Designing a minibinder against bacteriohemerythrin

The target was bacteriohemerythrin from Pseudomonadota, a member of a family of helical, iron-containing proteins that bind oxygen. Its site was a mostly helical surface with a hydrophobic patch bordered by charged residues, many of them acidic.

Target sequence: MKRLIWTDNLNTGIQVIDRQHGRIVEYINRLYDAQADGASKDEMRMIIDELVDYTLTHFAFEETLMEDADYPALNAHKEMHKEFASQVNELRLRFEKHEDTAVELNNLMVTWLFNHILNEDARYVKSVLEK

Starting binder, 88 residues: NVKKIKKRFSRFIERFLKIFKRLKERAKESDDEDDILFDALEFFVKRVRRRLKKMNPEELEKKYRRLERRLSEILIRLLRRILRRLKQ

A model of the two together, with the target as the first chain:
């Protein structure tokens, strides 16, 4: 289980998106800290719900931006978001069923989101900034 | 025609922003989370208005429907977030 450390190469150059990415990192690290501090199940659920909701909201902003910019690979990017959202929602539902999935969710968020920002989000940003 | 579509979309955006502004004022006190999301929405609105001025009629009608759906989804998510906070 790892804290995600912000590095400058995560900045896409679209400030409103970069700020949203930063808030997701804060949620990921809040989940890590709450687990390490032995937070109650209810506290953990609240953090997980906020992390998932904010991430899905962020995807809606990105997809709208890609739509407006006529990003050619919009559909492929949306499918990546959809697949990730499905995995995250599954872990959240299992947590609600009293499985201890917080570590698994944290690891998934750290690994997937970091790589997604660096590799996939950078691709659409060019189309957005040219528009 | 192009003027009609642009007028309907402009009205949609104006109503959308009025609702959001009132909800933000009711939530009051700077919540960094809402600030970030509100700034992103303002960025989108300005960008969309700029593009609508340049679009041809076929592009405009098609894009308007997709953008309206997208912006409506964002509004609903932001509304849910604000309402959850007011219930606390």
């Amino acid at each position: 289980m790892k804290r995600l450390i912000w590095t400058d190469n995560l900045n896409t150059g679209i400030q409103v998106i970069d700020r949203q990415h930063g808030r997701i990192v804060e949620y990921i690290n809040r989940l890590y800290d709450a687990q390490a501090d032995g937070a109650s199940k209810d506290e953990m659920r609240m953090i997980i719900d906020e992390l998932v909701d904010y991430t899905l909201t962020h995807f809606a902003f990105e997809e709208t931006l890609m739509e407006d910019a006529d990003y050619p690979a919009l559909n492929a990017h949306k499918e990546m978001h959809k697949e990730f959202a499905s995995q995250v929602n599954e872990l959240r539902l299992r947590f609600e069923k009293h499985e201890d999935t917080a570590v698994e969710l944290n690891n998934l968020m750290v690994t997937w989101l970091f790589n997604h920002i660096l590799n996939e989000d950078a691709r659409y940003v060019k189309s957005v900034l040219e528009k | 025609n192009v003027k009609k579509i642009k007028k309907r979309f402009s009205r949609f955006i104006e109503r959308f922003l009025k609702i959001f502004k009132r909800l933000k004022e009711r939530a009051k006190e700077s919540d960094d989370e809402d600030d970030i999301l509100f700034d992103a929405l303002e960025f989108f609105v300005k960008r969309v208005r700029r593009r609508l001025k340049k679009m041809n009629p076929e592009e405009l009608e098609k894009k308007y429907r997709r953008l309206e759906r997208r912006l409506s989804e964002i509004l609903i998510r932001l509304l849910r977030r604000i309402l959850r906070r007011l219930k606390q």

In the starting model, binder helix 2 lay across target V16, F61 and L65, while helix 3 ran along the target from E50 to D70. All structures and binding outcomes here were computed, and none was measured. Each candidate was made by changing the binder and was compared with the parent sequence, the best design up to that point.

1. With R47I made, recognition of the target was predicted to deteriorate. In helix 2, R47 had formed a salt bridge with target D68, hydrogen-bonded to the backbone of V128 and packed against K131. Isoleucine, shorter and uncharged, only grazed target L65, D68 and V128. The position appeared to need arginine's reach and polar tip, and the parent sequence was kept.

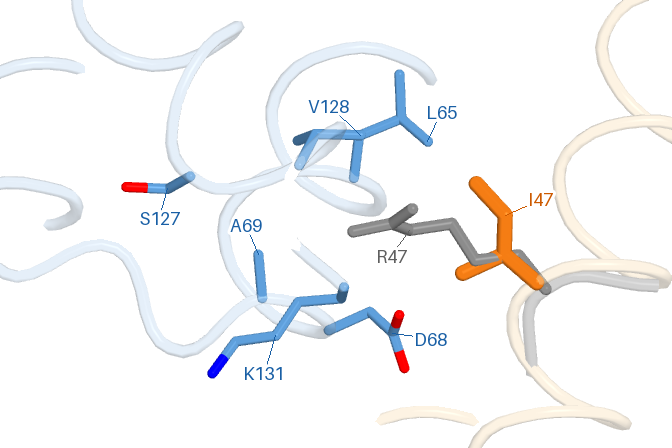
R47I near target L65, D68, V128 and K131, with the old side chain gray, the new one orange and target residues blue. These views use one predicted model apiece and draw its polar contacts as dashes; some don't hold up in repeat predictions, and the text doesn't count them.

2. R51Y and L67N, applied together, yielded a much looser predicted binder. Tyrosine at 51, in helix 2, still hydrogen-bonded to target D68 but could not replace arginine's salt bridges with D68 and D70. In helix 3, L67 had rested against target E67 and D68, whereas asparagine hardly reached D68. Lost charge pairing and lost packing could each have contributed, and neither change was retained.

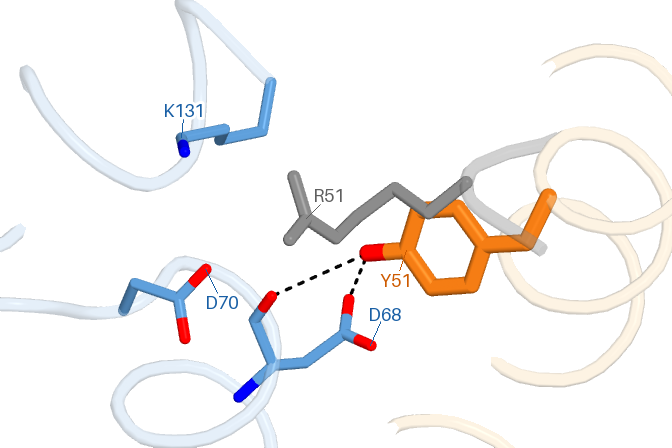
R51Y beside target D68, D70 and K131.

3. In terms of predicted binding, L37V with R70Y was a large step backward. Binder L37, in helix 2, had packed against target Q20, Y54 and F61, and the shorter valine made no lasting contact. In helix 3, tyrosine at 70 lay against target T64 and E67 without arginine's salt bridge to E63. The retreat from the aromatic residues was a plausible cause, though the pair could not separate the effects. Both were dropped.

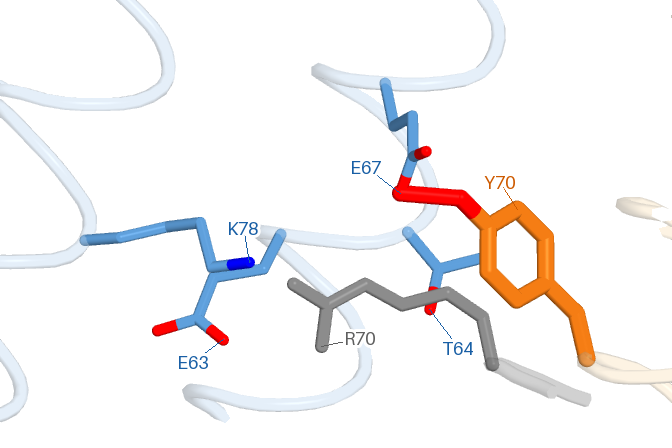
R70Y among target E63, T64, E67 and K78.

4. With R66V and R70K made in helix 3, recognition was expected to continue essentially unaltered. Valine still touched target E67, and lysine packed on T64 and E67, but the arginines' salt bridges to E67 and E63 disappeared. Binder K63 picked up a salt bridge with target E67, perhaps in compensation. The original pairings seemed dispensable, and the parent sequence stayed.

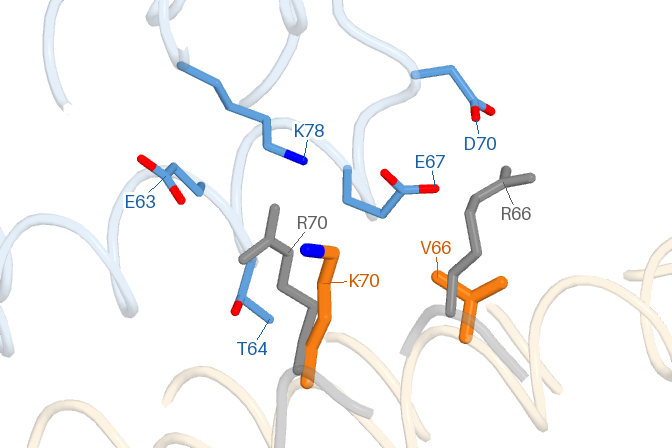
R70K and R66V near target E63, T64, E67 and K78.

5. L37I and I74L, applied to the parent sequence, yielded a looser binder in the model. Isoleucine at 37 kept target Y54 but lost Q20 and F61. Leucine at 74, in helix 3, preserved the packing on target A60 and F61 and added T64. Since the contacts thinned at 37, branching close to the backbone probably suited that position poorly, although neither change was tested alone. The pair was discarded.

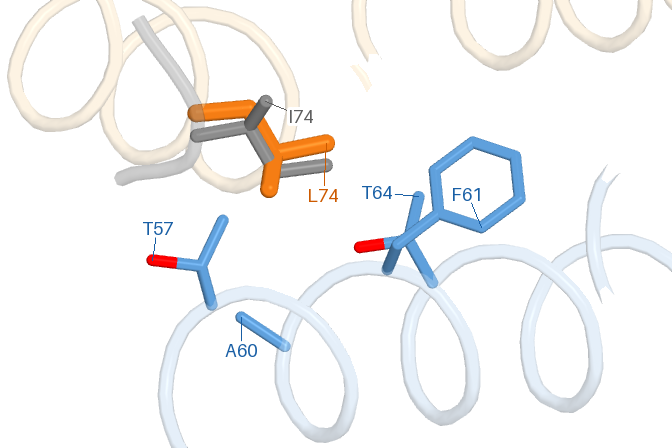
I74L against target A60, F61 and T64.

6. In terms of computed binding, E33Y with R51Y was a step backward. The binder's loop residue E33 had paired with target R23 and hydrogen-bonded to Y27, while tyrosine found no stable partner. Binder D34 took over the pairing with R23. Tyrosine at 51 again gave up the salt bridges to target D68 and D70, so its recurrence in a weaker candidate suggested that charge mattered there. Neither change was kept.

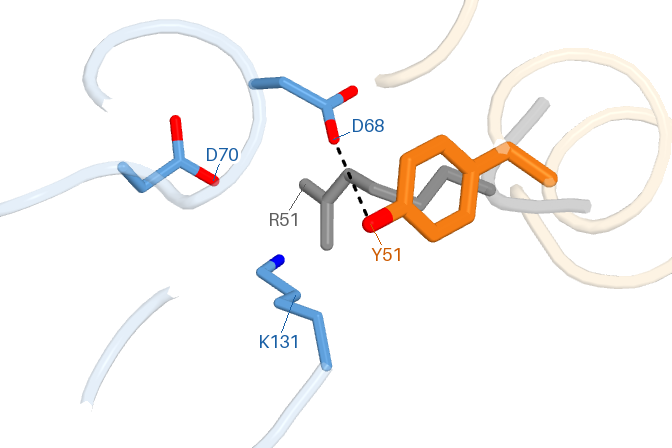
R51Y near target D68, D70 and K131.

7. With L71Q and R81L made in helix 3, recognition was predicted to deteriorate sharply. L71 had only brushed target T64, and R81 had formed salt bridges with target E50 and D53. The candidate could not be placed reliably on the target, so its contacts offered no explanation. A polar glutamine might have disturbed the binder's own packing, or the lost charge might have mattered. The parent sequence stood.

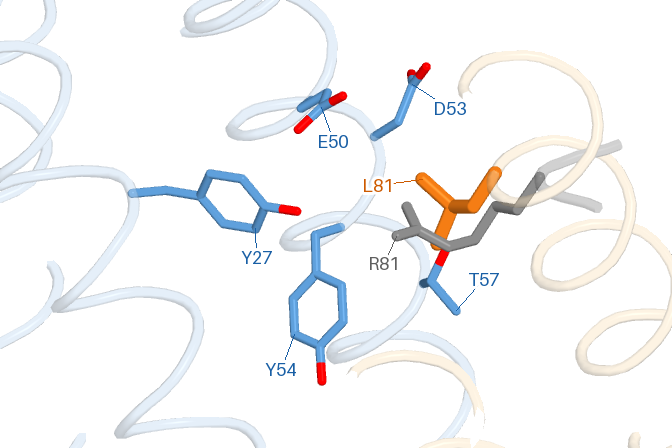
R81L with target E50, D53, Y54 and T57.

8. L67R and R77L, applied to helix 3, yielded a looser predicted binder. Arginine at 67 gained a salt bridge and a backbone hydrogen bond with target D68, while binder K63 lost its hydrogen bonds to the backbone nearby. R77 had lain along target L56 and T57, but leucine scarcely met T57 and A60. The lost packing may have outweighed what was largely an exchange of polar contacts, and both changes were set aside.

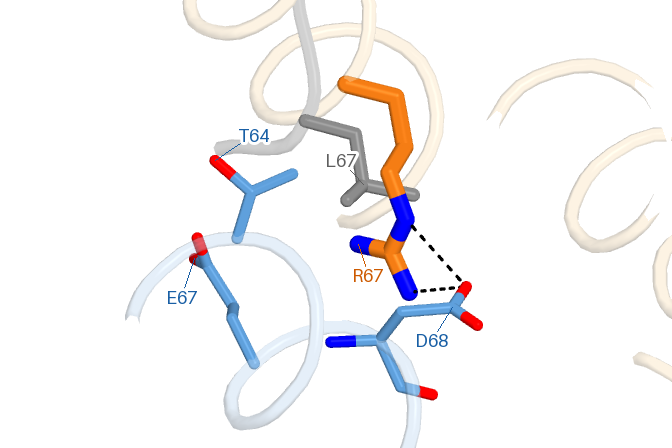
L67R beside target T64, E67 and D68.

9. In terms of modelled binding, R47F with K63M was a large step backward. Phenylalanine packed against target D68, A69, V128 and K131 but had neither arginine's charge nor its hydrogen bond. In helix 3, methionine stayed on target D68 yet lost lysine's salt bridge to D70 and hydrogen bonds to the backbone of E67 and D68. Nonpolar bulk seemed a poor substitute beside these acids, and the pair was dropped.

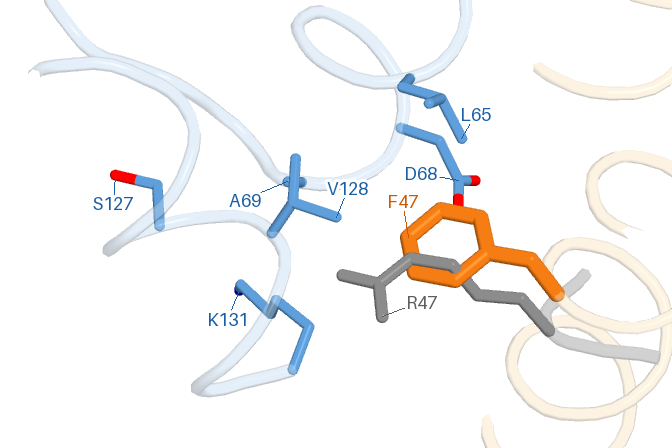
R47F among target D68, A69, V128 and K131.

10. With I36V and F43W made in helix 2, recognition was predicted to improve. Valine kept isoleucine's contacts with target R19 and Q20. Phenylalanine at 43 had packed on target I14 and V16, whereas tryptophan spanned V16 and L65. The larger ring may have covered the hydrophobic patch better, but the gain belonged to the pair. This candidate became the parent sequence.

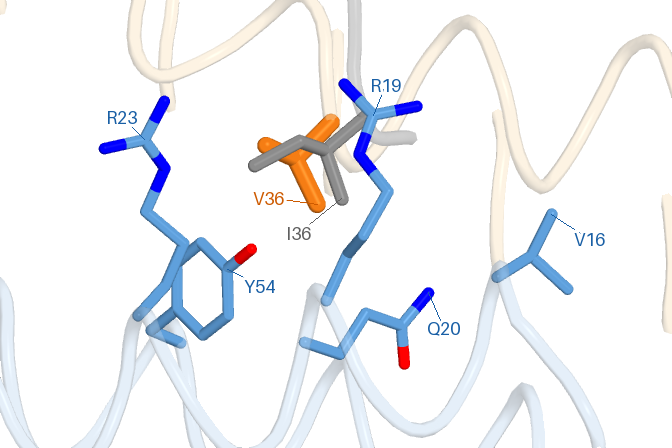
I36V near target R19, Q20 and R23.

11. R51M and K63A, applied to the new parent sequence, yielded a much looser predicted binder. Methionine touched target D68 without arginine's salt bridge, and alanine lost lysine's hold on D70 and the backbone of D68. Both changes also removed a positive charge from beside target K131, but any relief was apparently too small to offset the lost attraction. Neither was carried forward.

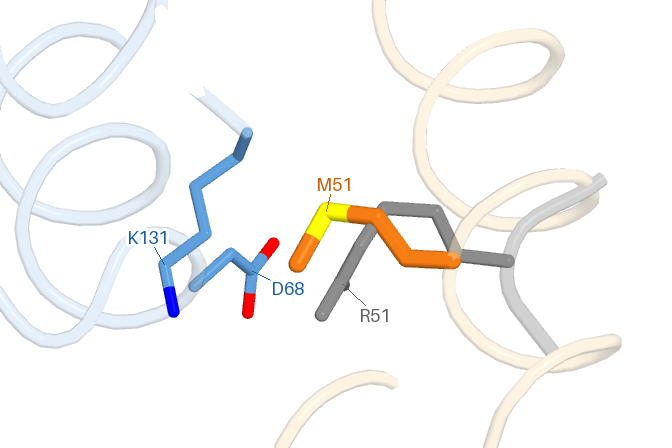
R51M beside target D68 and K131.

12. In terms of predicted binding, L37T with A40G was a step backward. L37 had covered target Q20, Y54, T57 and F61, and A40, also in helix 2, had sat against V16 and F61. Threonine and glycine made only glancing contacts. Threonine, like valine and isoleucine before it, lost F61, strengthening the inference that position 37 needed leucine's shape. The parent sequence was kept.

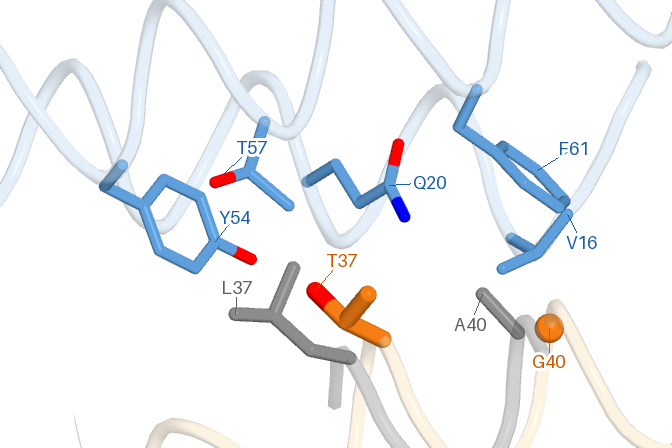
L37T and A40G facing target V16, Q20, Y54, T57 and F61.

13. With F44L made in helix 2, recognition was expected to improve. In the parent sequence, phenylalanine had packed on target T64, L65 and D68. Leucine kept T64 and L65 and exchanged the acidic D68 for the hydrophobic F61. Binder L67 and R70 also gained packing on target E67, suggesting that the smaller side chain let the helices settle more snugly. F44L joined the parent sequence.

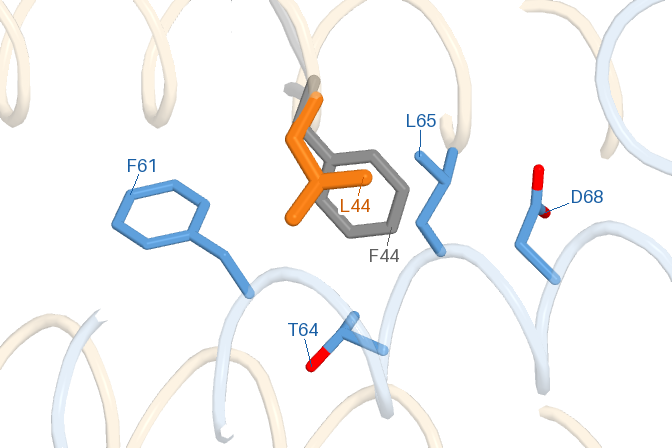
F44L against target F61, T64, L65 and D68.

14. E33S and R85Y, applied together, yielded a binder predicted to be about equivalent to the parent sequence. E33 by then only skimmed target R23, as did serine. R85, in helix 3, had paired with target E50, and tyrosine made no persistent contact. These outlying positions appeared to contribute little, and the changes were not adopted.

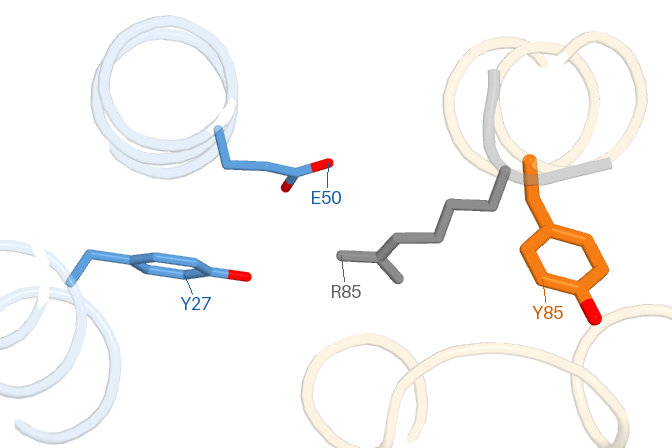
R85Y near target Y27 and E50.

15. In terms of computed binding, A40G with R70S was neither a clear gain nor a clear loss. Glycine loosened the contact with target V16 and F61. Serine traded arginine's salt bridges with target E63 and E67 for a hydrogen bond to T64. This tolerance pointed to the changes at 37 as the likelier causes of the losses in candidates 3 and 12. The parent sequence stayed.

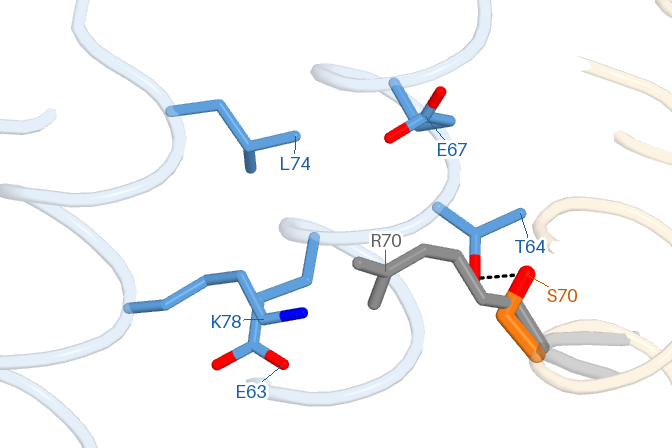
R70S near target E63, T64 and E67.

16. With R81M made, recognition was predicted to continue about unaltered. Methionine gave up the salt bridges with target E50 and D53 and packed on D53 and Y54, while binder R84 added packing on target D49 and D53. Charge at 81 therefore seemed optional, which shifted suspicion in candidate 7 toward L71Q or the particular shape of leucine at 81. R81 was retained.

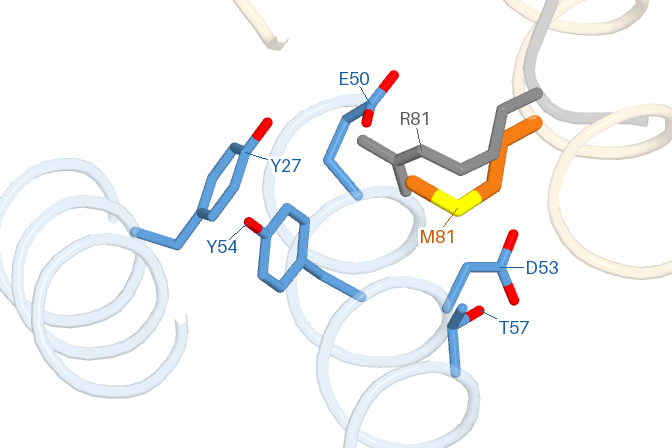
R81M beside target E50, D53 and Y54.

17. L41H, applied to helix 2, yielded a far looser predicted binder. Leucine had packed against target F61, and with histidine the model found no dependable binding arrangement. Other candidates had lost that contact without penalty, so its absence alone was an unlikely explanation. A polar ring may instead have disrupted the hydrophobic interface or the binder's own core. L41 was kept.

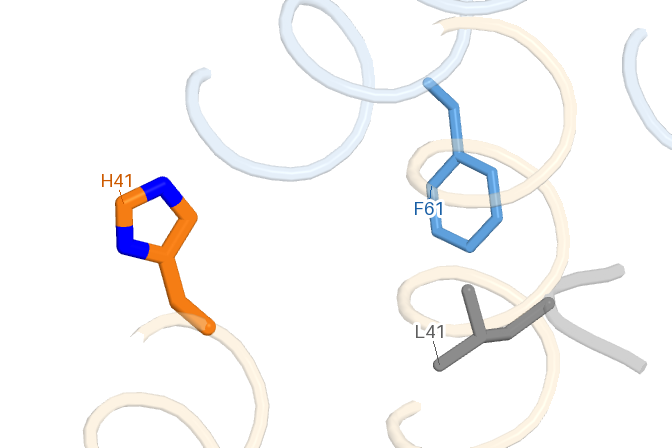
L41H beside target F61, with the candidate laid onto the parent sequence's pose.

18. In terms of predicted binding, L67R alone was neither a gain nor a loss. Where leucine had packed on target E67 and D68, arginine formed salt bridges with them, but binder K63 lost its packing and backbone hydrogen bond at D68. The new contacts seemed to replace old ones, and the result made R77L the likelier liability in candidate 8. The parent sequence was unchanged.

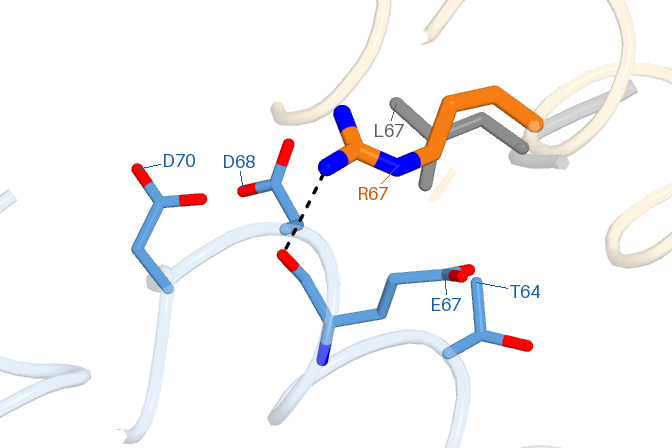
L67R near target E67, D68 and D70.

The best design was candidate 13, carrying I36V, F43W and F44L. It was predicted to bind far better than the starting binder, with a confidently modelled interface.

Final sequence: NVKKIKKRFSRFIERFLKIFKRLKERAKESDDEDDVLFDALEWLVKRVRRRLKKMNPEELEKKYRRLERRLSEILIRLLRRILRRLKQ

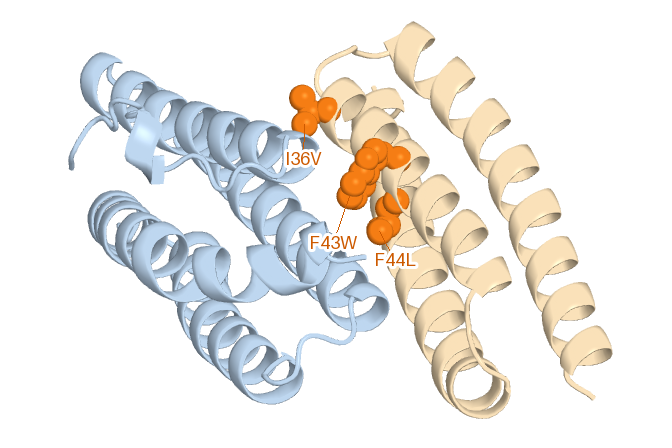
The final complex, with the target pale blue, the binder pale orange and the side chains that differ from the start as orange spheres.

The predictions favored a well-fitted hydrophobic face on binder helix 2 over target V16, Y54, F61 and L65. That meant leucine at 37, 41 and 44, with tryptophan at 43 accompanied by valine at 36. They also favored long, positive side chains around target D68 and D70, supplied by binder R47, R51 and K63, although only position 47 was tested alone. On helix 3, the modelled packing of R77 along target L56 and T57 appeared worth preserving, as did L71, less certainly.

Binder positions 33, 40, 66, 67, 70, 81 and 85 each tolerated at least one substitution, so a salt bridge was not in itself a sign of importance. The predictions disfavored shortened or beta-branched side chains at 37, histidine at 41, and uncharged replacements for the basic residues facing target D68 and D70.